# Fitting a nanobody to a Streptomyces DUF4873 protein

How does one binder cover greasy side chains while also satisfying neighboring charges of opposite sign? That is the problem at this site on a DUF4873 domain-containing protein from Streptomyces.

Target sequence: MAKDYESEAHVVIDGEEFPVYARFTIYLGDGIKEWHGTLAADEPGLGFRLVSADHAQLRMPDGKEGAVLATRADSGGLISFTGTGPAPV

Starting nanobody: QVQLQESGGGLVQAGGSLRLSCAASERTFSLYEMGWFRQGPGKEREFAAAIEVDSGSTYYADSVKGRFTISRDNDKNTVYLQMNSLKPDDTAVYYCAALYEYSDDYTGVDEDKPYWGQGTQVTVSS

Here is the predicted structure of the unmutated complex.
């Protein structure tokens, strides 16, 4: 079973915050919840920072955070990621 | 096949300056961004500065903004990091990183992640 989320959010990296638009899916299986998605960002260079980072958080509007690892950053500002811990919902 | 060669590290007194260089060996692929990351003693590696190759746009971590300047050679796959007003907290291994543009074709270059140099030590003494 999968549930889709789409929201304005922030990425927190190295103590700095950047606005993004997040789209992700949470897969609810018999074991570990998995979640993956994309971030759209206007901040120049955010994709490069994220694919190079060891740690980053996705912060939702209600303040919940989930750890993320960027897996690809396109030159158009679209960043693919996977969750590395509990989803922020 | 992508190799990044850093140079320019060393020992410098607080308040001093250093200039780091990084050259990317591969020129046949579309280089998108180059930048510098650093890892201080007992710390995680953190972003310092980057430049987008085509636009020339530069980005800095808050901790170095106003003191560090990244630039590139227009004719080369080389970036420079001018580090001024250095502080002991700037002591770190500085790593060059390069990110290539996404392509649908296999090119022998992994566009999904950055390529890293070996690092160059910068030590700032008081």
């Amino acid at each position: 079973m999968a549930k889709d989320y789409e929201s304005e959010a922030h990425v927190v990296i190295d103590g700095e915050e950047f606005p993004v638009y997040a789209r992700f899916t949470i897969y609810l299986g018999d074991g570990i919840k998995e979640w993956h998605g994309t971030l759209a960002a206007d901040e120049p260079g955010l994709g490069f920072r994220l694919v190079s980072a060891d740690h980053a958080q996705l912060r939702m509007p209600d303040g919940k955070e989930g750890a993320v690892l960027a897996t690809r950053a396109d030159s158009g500002g679209l960043i693919s990621f996977t969750g590395t811990g509990p989803a922020p919902v | 096949q992508v190799q990044l060669q850093e140079s320019g590290g060393g020992l410098v007194q607080a308040g001093g300056s250093l200039r780091l260089s990084c050259a990317a060996s591969e020129r046949t692929f579309s280089l998108y961004e180059m930048g510098w990351f650093r890892q201080g003693p007992g710390k995680e590696r953190e972003f310092a500065a980057a430049i987008e190759v085509d636009s020339g746009s530069t980005y800095y971590a808050d901790s170095v903004k106003g003191r560090f300047t990244i630039s590139r050679d227009n004719d080369k796959n080389t970036v420079y990091l001018q580090m001024n007003s250095l502080k002991p907290d700037d002591t770190a291994v500085y790593y060059c990183a390069a990110l290539y543009e996404y392509s649908d074709d296999y090119t022998g270059v992994d566009e999904d992640k950055p390529y890293w140099g070996q690092g160059t030590q910068v030590t700032v003494s008081s």

Structures and binding effects here all come from computation, not measurement. Numbering runs sequentially along each chain, without an antibody scheme.

A target helix presents Phe48, Val51 and Ser52, while a strand carries Arg72 and Asp74. Each round makes one replacement in the nanobody and compares it with the reference, the best design so far.

## Glycine 35 to asparagine

Consider glycine 35 to asparagine. Does it raise, lower or preserve predicted binding? It lowers it sharply. Gly35, in CDR1, grazes target Phe48, and the variant has no reliable placement. There may be no room for a side chain.

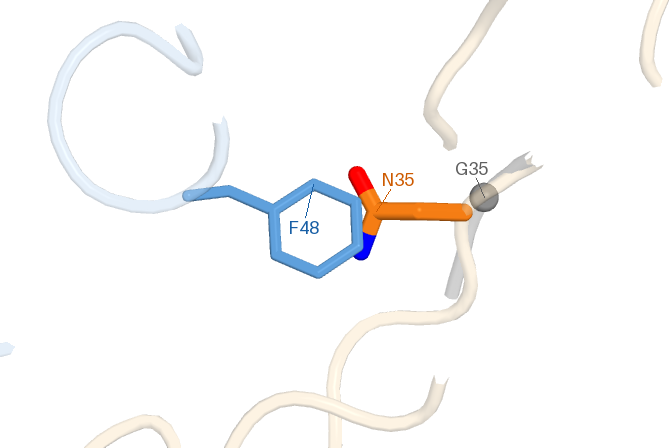
Glycine 35 to asparagine near Phe48, with the old residue gray, the new orange and the target blue. Each close-up shows one of several predicted models, with close polar atoms joined by dashes; the description keeps to bonds found in a majority of the models.

## Tyrosine 59 to serine

Compare tyrosine 59 to serine with the reference: which is predicted to bind more tightly? Neither; they look equivalent. The CDR2 ring rests on target Pro44 and Gly45, which serine only brushes. Binder Phe47 also loses a backbone hydrogen bond to target Asp14. Both contacts seem dispensable.

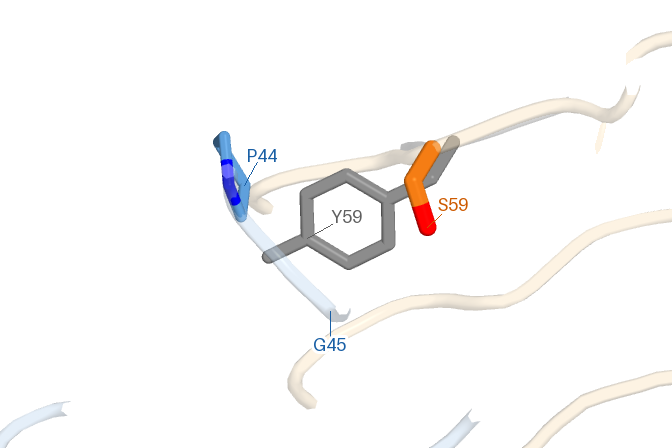
Tyrosine 59 to serine, beside target Pro44 and Gly45.

## Proline 114 to tyrosine

Could you tell me whether proline 114 to tyrosine tightens or loosens modelled binding? It loosens it greatly. This CDR3 proline lies against target Val51 and Ser52. Tyrosine gives no dependable pose, perhaps because its ring crowds the helix.

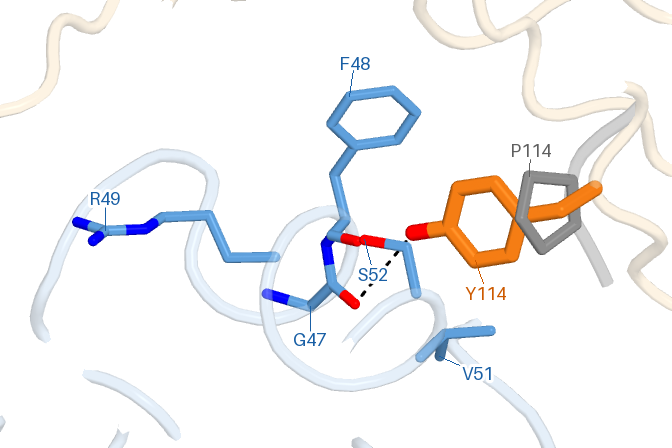
Proline 114 to tyrosine, with target Phe48, Val51 and Ser52.

## Glycine 35 to serine

Would glycine 35 to serine hurt binding? Yes, it is predicted to hurt badly. Even this small addition beside target Phe48 leaves the docking uncertain, suggesting that glycine's size or backbone freedom matters.

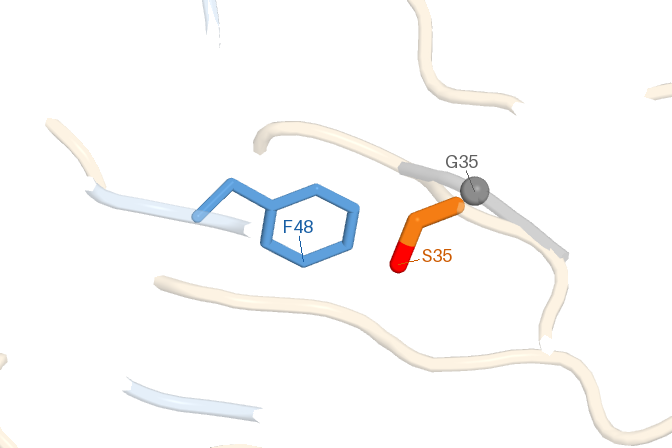
Glycine 35 to serine, near target Phe48.

## Aspartate 112 to tyrosine

What would you predict for target engagement after aspartate 112 to tyrosine? Probably weaker engagement. Asp112, in CDR3, sits against target Arg72, and the variant finds no convincing position. A small acid plausibly suits that positive neighbor better.

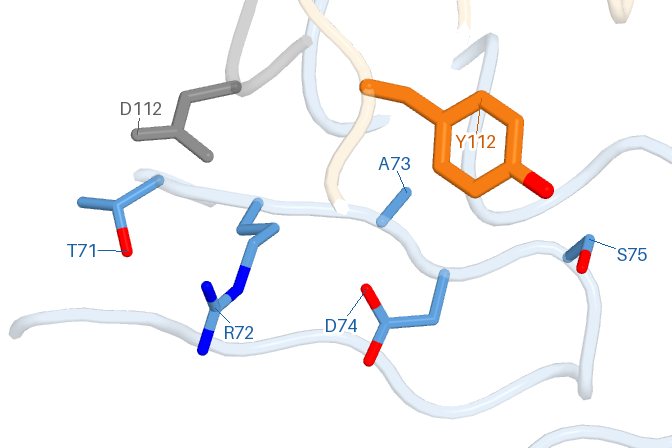
Aspartate 112 to tyrosine, along target Thr71 to Ser75.

## Tyrosine 102 to isoleucine

Consider tyrosine 102 to isoleucine. Does predicted binding rise, fall or hold? It falls. This CDR3 tyrosine also leans on target Arg72, and without it the pose is doubtful. A flat ring may accommodate arginine better than a branched chain.

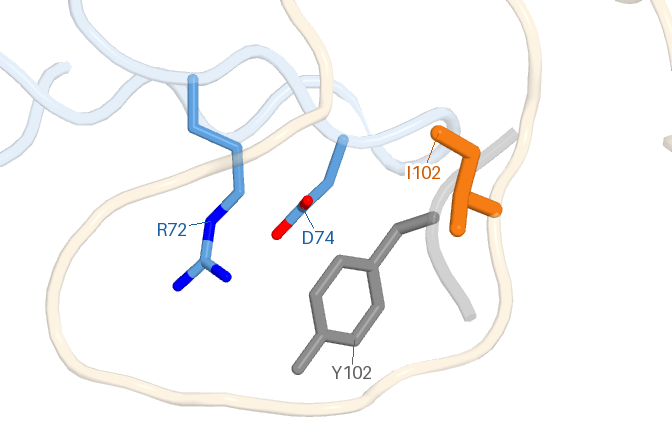
Tyrosine 102 to isoleucine, with target Arg72 and Asp74.

## Glutamate 33 to alanine

Which is expected to bind more tightly, the glutamate 33 to alanine variant or the reference? They come out about even. Both CDR1 side chains touch target Phe48, so the charge seems unnecessary here. Binder Glu44, Phe47 and Asp62 lose contacts with target His55, Asp14 and Glu16, respectively, at no evident cost.

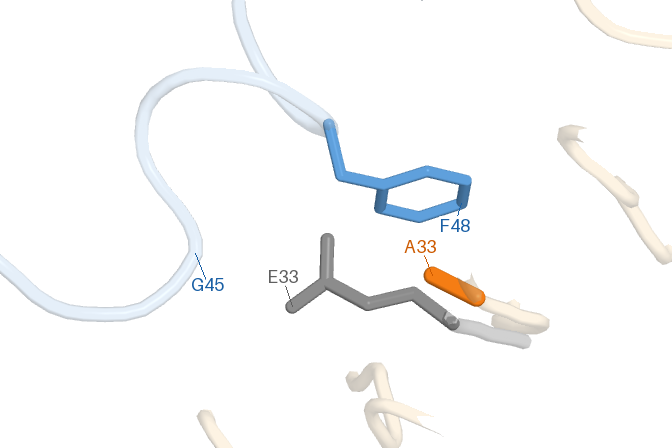
Glutamate 33 to alanine, with target Gly45 and Phe48.

## Leucine 99 to glutamate

Would you kindly say whether leucine 99 to glutamate binds more tightly or more loosely? Far more loosely, the prediction says. Leu99, in CDR3, presses on target Phe48, and glutamate yields no trustworthy complex. A charge probably substitutes poorly for that snug hydrocarbon contact.

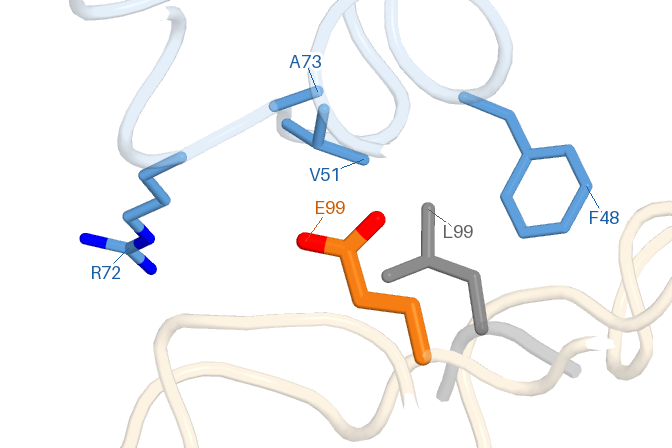
Leucine 99 to glutamate, among target Phe48, Val51, Arg72 and Ala73.

## Proline 114 to threonine

Would proline 114 to threonine hurt how the nanobody sticks? Yes, severely in the model. Proline's contact with target Val51 and Ser52 gives way to an uncertain pose. Threonine is compact, so bulk alone seems an insufficient explanation.

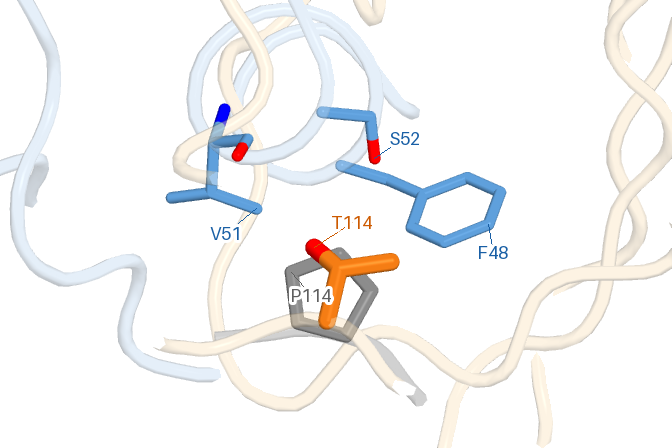
Proline 114 to threonine, facing target Phe48, Val51 and Ser52.

## Tyrosine 59 to tryptophan

Can you predict the consequence of tyrosine 59 to tryptophan? Probably weaker engagement. The larger ring finds no settled arrangement where tyrosine meets target Pro44 and Gly45. Since serine is tolerated, excess bulk is the likely trouble.

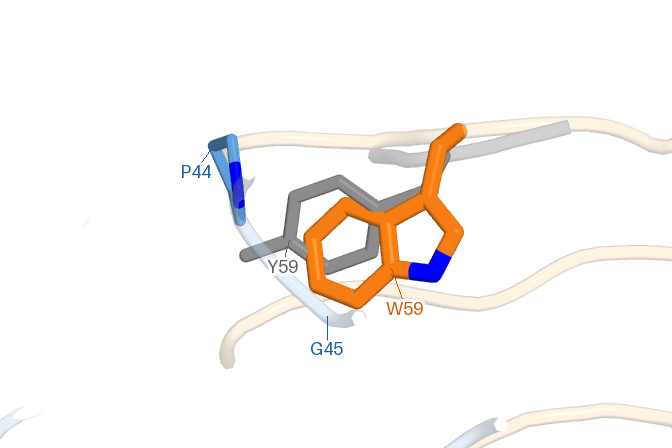
Tyrosine 59 to tryptophan, beside target Pro44 and Gly45.

## Proline 114 to aspartate

Consider proline 114 to aspartate. What happens to computed binding? It drops steeply, and no credible pose emerges. Covering target Val51 with a carboxylate would probably strip water from the charge without supplying a partner.

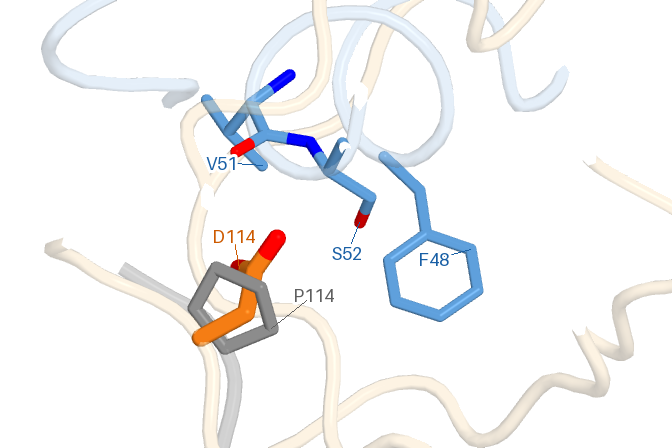
Proline 114 to aspartate, facing target Phe48, Val51 and Ser52.

## Proline 114 to valine

Compare proline 114 to valine with the reference: which is predicted to bind better? The reference, by far. Valine is small and nonpolar, seemingly a match for proline's place against target Val51, yet the docking is unreliable. The contacts do not explain this.

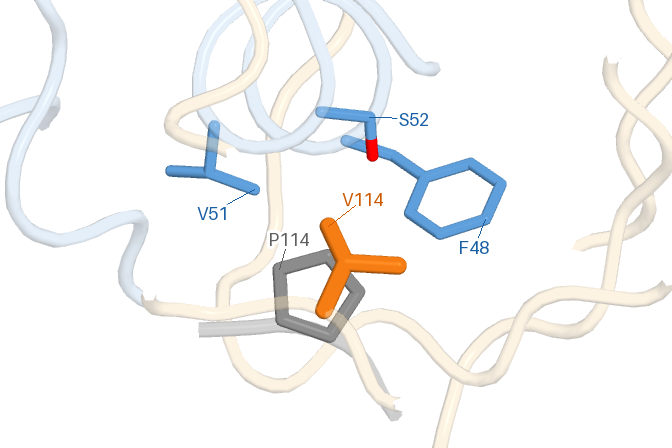
Proline 114 to valine, facing target Phe48, Val51 and Ser52.

## Glutamate 101 to arginine

Could you say whether glutamate 101 to arginine tightens or loosens predicted binding? It tightens it. Glu101, in CDR3, has no steady target contact. Arginine forms a salt bridge with target Asp74, hydrogen-bonds to the Ala73 backbone and lies against Arg72.

These gains apparently outweigh the like charge of Arg72, along with binder Glu44 leaving target His55 and binder Asp62 losing its backbone hydrogen bond to target Glu16. This variant becomes the reference.

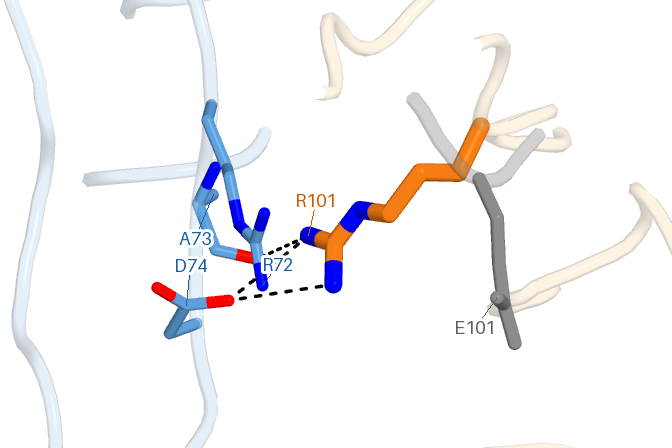
Glutamate 101 to arginine, with target Arg72, Ala73 and Asp74.

## Glutamate 33 to aspartate

Would glutamate 33 to aspartate hurt binding? Yes, a large loss is predicted, with no clear pose. Shortening the side chain may draw its charge against target Phe48, a burden that alanine would not impose.

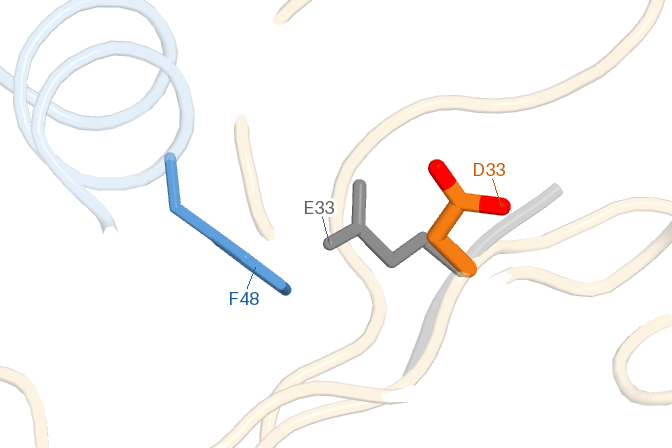
Glutamate 33 to aspartate, near target Phe48.

## Leucine 99 to tyrosine

What do you predict for leucine 99 to tyrosine? Probably much weaker engagement. Rings can stack, but exchanging leucine's contact with target Phe48 for one leaves the complex unresolved. Together with glutamate, this suggests that both shape and nonpolar character matter.

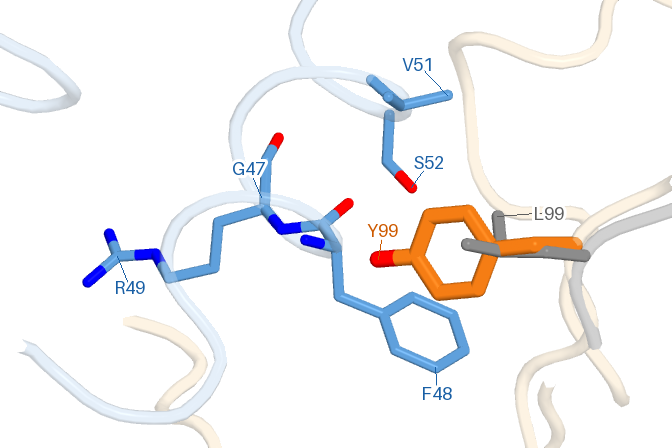
Leucine 99 to tyrosine, with target Phe48, Val51 and Ser52.

## Arginine 101 to phenylalanine

Consider arginine 101 to phenylalanine. Does it raise, lower or preserve modelled binding? It lowers it greatly, leaving no secure placement. Phenylalanine could lie against target Arg72, but cannot reproduce the bonds to Asp74 and Ala73, which likely account for arginine's advantage.

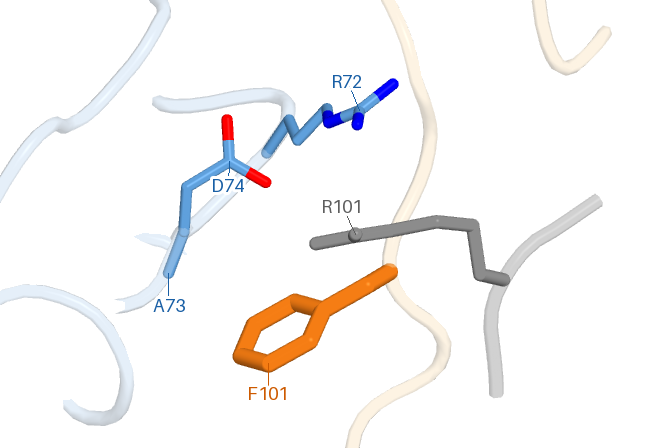
Arginine 101 to phenylalanine, with target Arg72, Ala73 and Asp74.

## Proline 114 to valine, with Arg101 present

Compare proline 114 to valine with the current reference: which is predicted to bind more tightly? The variant, by far. Valine keeps proline's contacts with target Val51 and Ser52 and also reaches Phe48. Binder Phe37 now meets target Gly45, and binder Glu44 approaches target Glu16 despite their shared charge.

Only Arg101 distinguishes this from the earlier valine variant. Perhaps it anchors CDR3 enough to spare proline's rigidity. Both replacements carry forward as the reference.

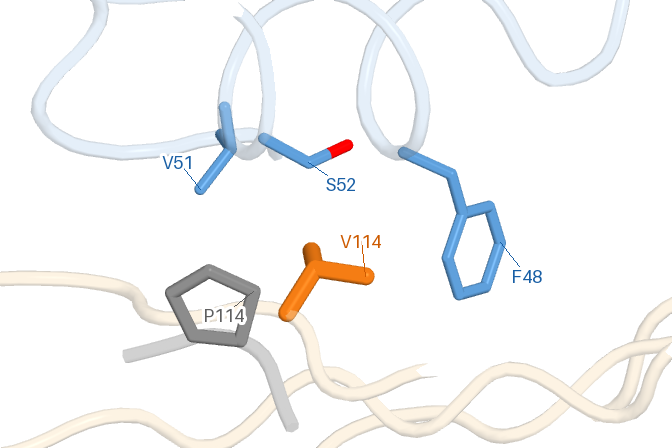
Proline 114 to valine, facing target Phe48, Val51 and Ser52.

## Alanine 97 to proline

Would you kindly judge whether alanine 97 to proline binds more tightly or more loosely? Much more loosely in the model, with no dependable docking. Ala97 touches target Phe48 from the base of CDR3, where proline may distort the backbone.

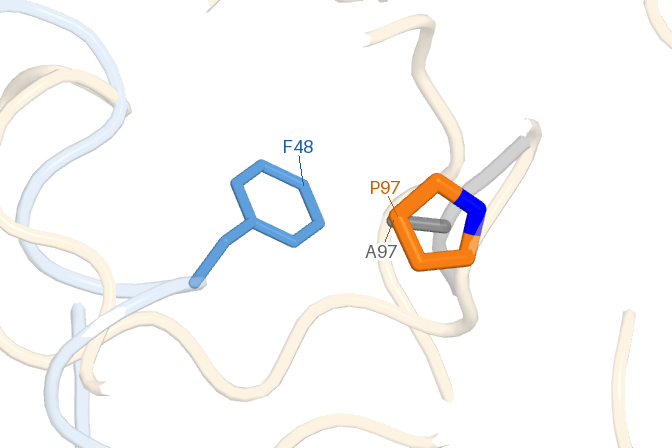
Alanine 97 to proline, near target Phe48.

## Glutamate 33 to asparagine

Would glutamate 33 to asparagine hurt binding? Yes, it is predicted to hurt greatly. Glu33 now touches target Phe48 and Ser75, and asparagine leaves the pose in doubt. Like aspartate, it may hold a polar group too near the ring.

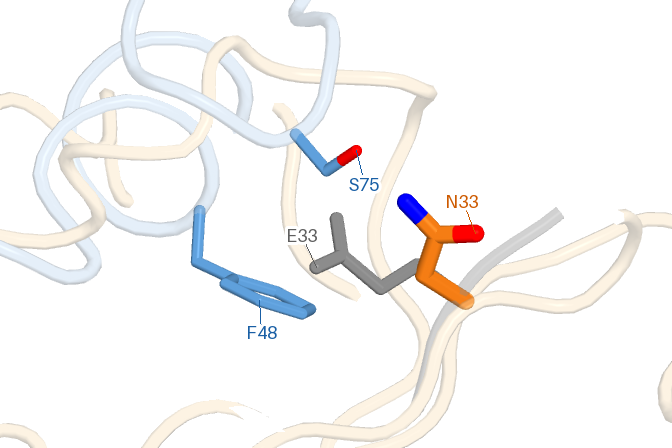
Glutamate 33 to asparagine, with target Phe48 and Ser75.

## What this target wants

The best design combines glutamate 101 to arginine with proline 114 to valine. It has a confidently modelled interface and far better predicted binding than the start.

Final nanobody: QVQLQESGGGLVQAGGSLRLSCAASERTFSLYEMGWFRQGPGKEREFAAAIEVDSGSTYYADSVKGRFTISRDNDKNTVYLQMNSLKPDDTAVYYCAALYRYSDDYTGVDEDKVYWGQGTQVTVSS

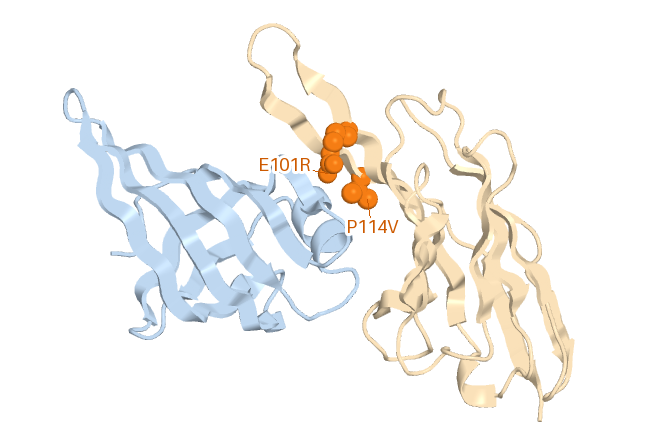
The final complex, with the target pale blue, the nanobody pale orange and changed side chains as orange spheres.

The predictions favor a close, mostly nonpolar fit around target Phe48, supplied by binder Phe37, Ala50, Ala97, Leu99, Val114 and Trp116. Along the target strand they favor polar partners: binder Arg101 pairs with Asp74, binder Asp110 pairs with Arg72, and binder Asp112 hydrogen-bonds to the Thr71 and Ala73 backbone. Valine at 114 is favored only alongside Arg101.

They also favor keeping binder Gly35 and Tyr102, while the starting design tolerates alanine at 33 or serine at 59. They disfavor short polar side chains at 33, proline at 97, acids or tyrosine at 99 and 114, threonine at 114, and bulkier or uncharged rings replacing Tyr59, Arg101 or Asp112.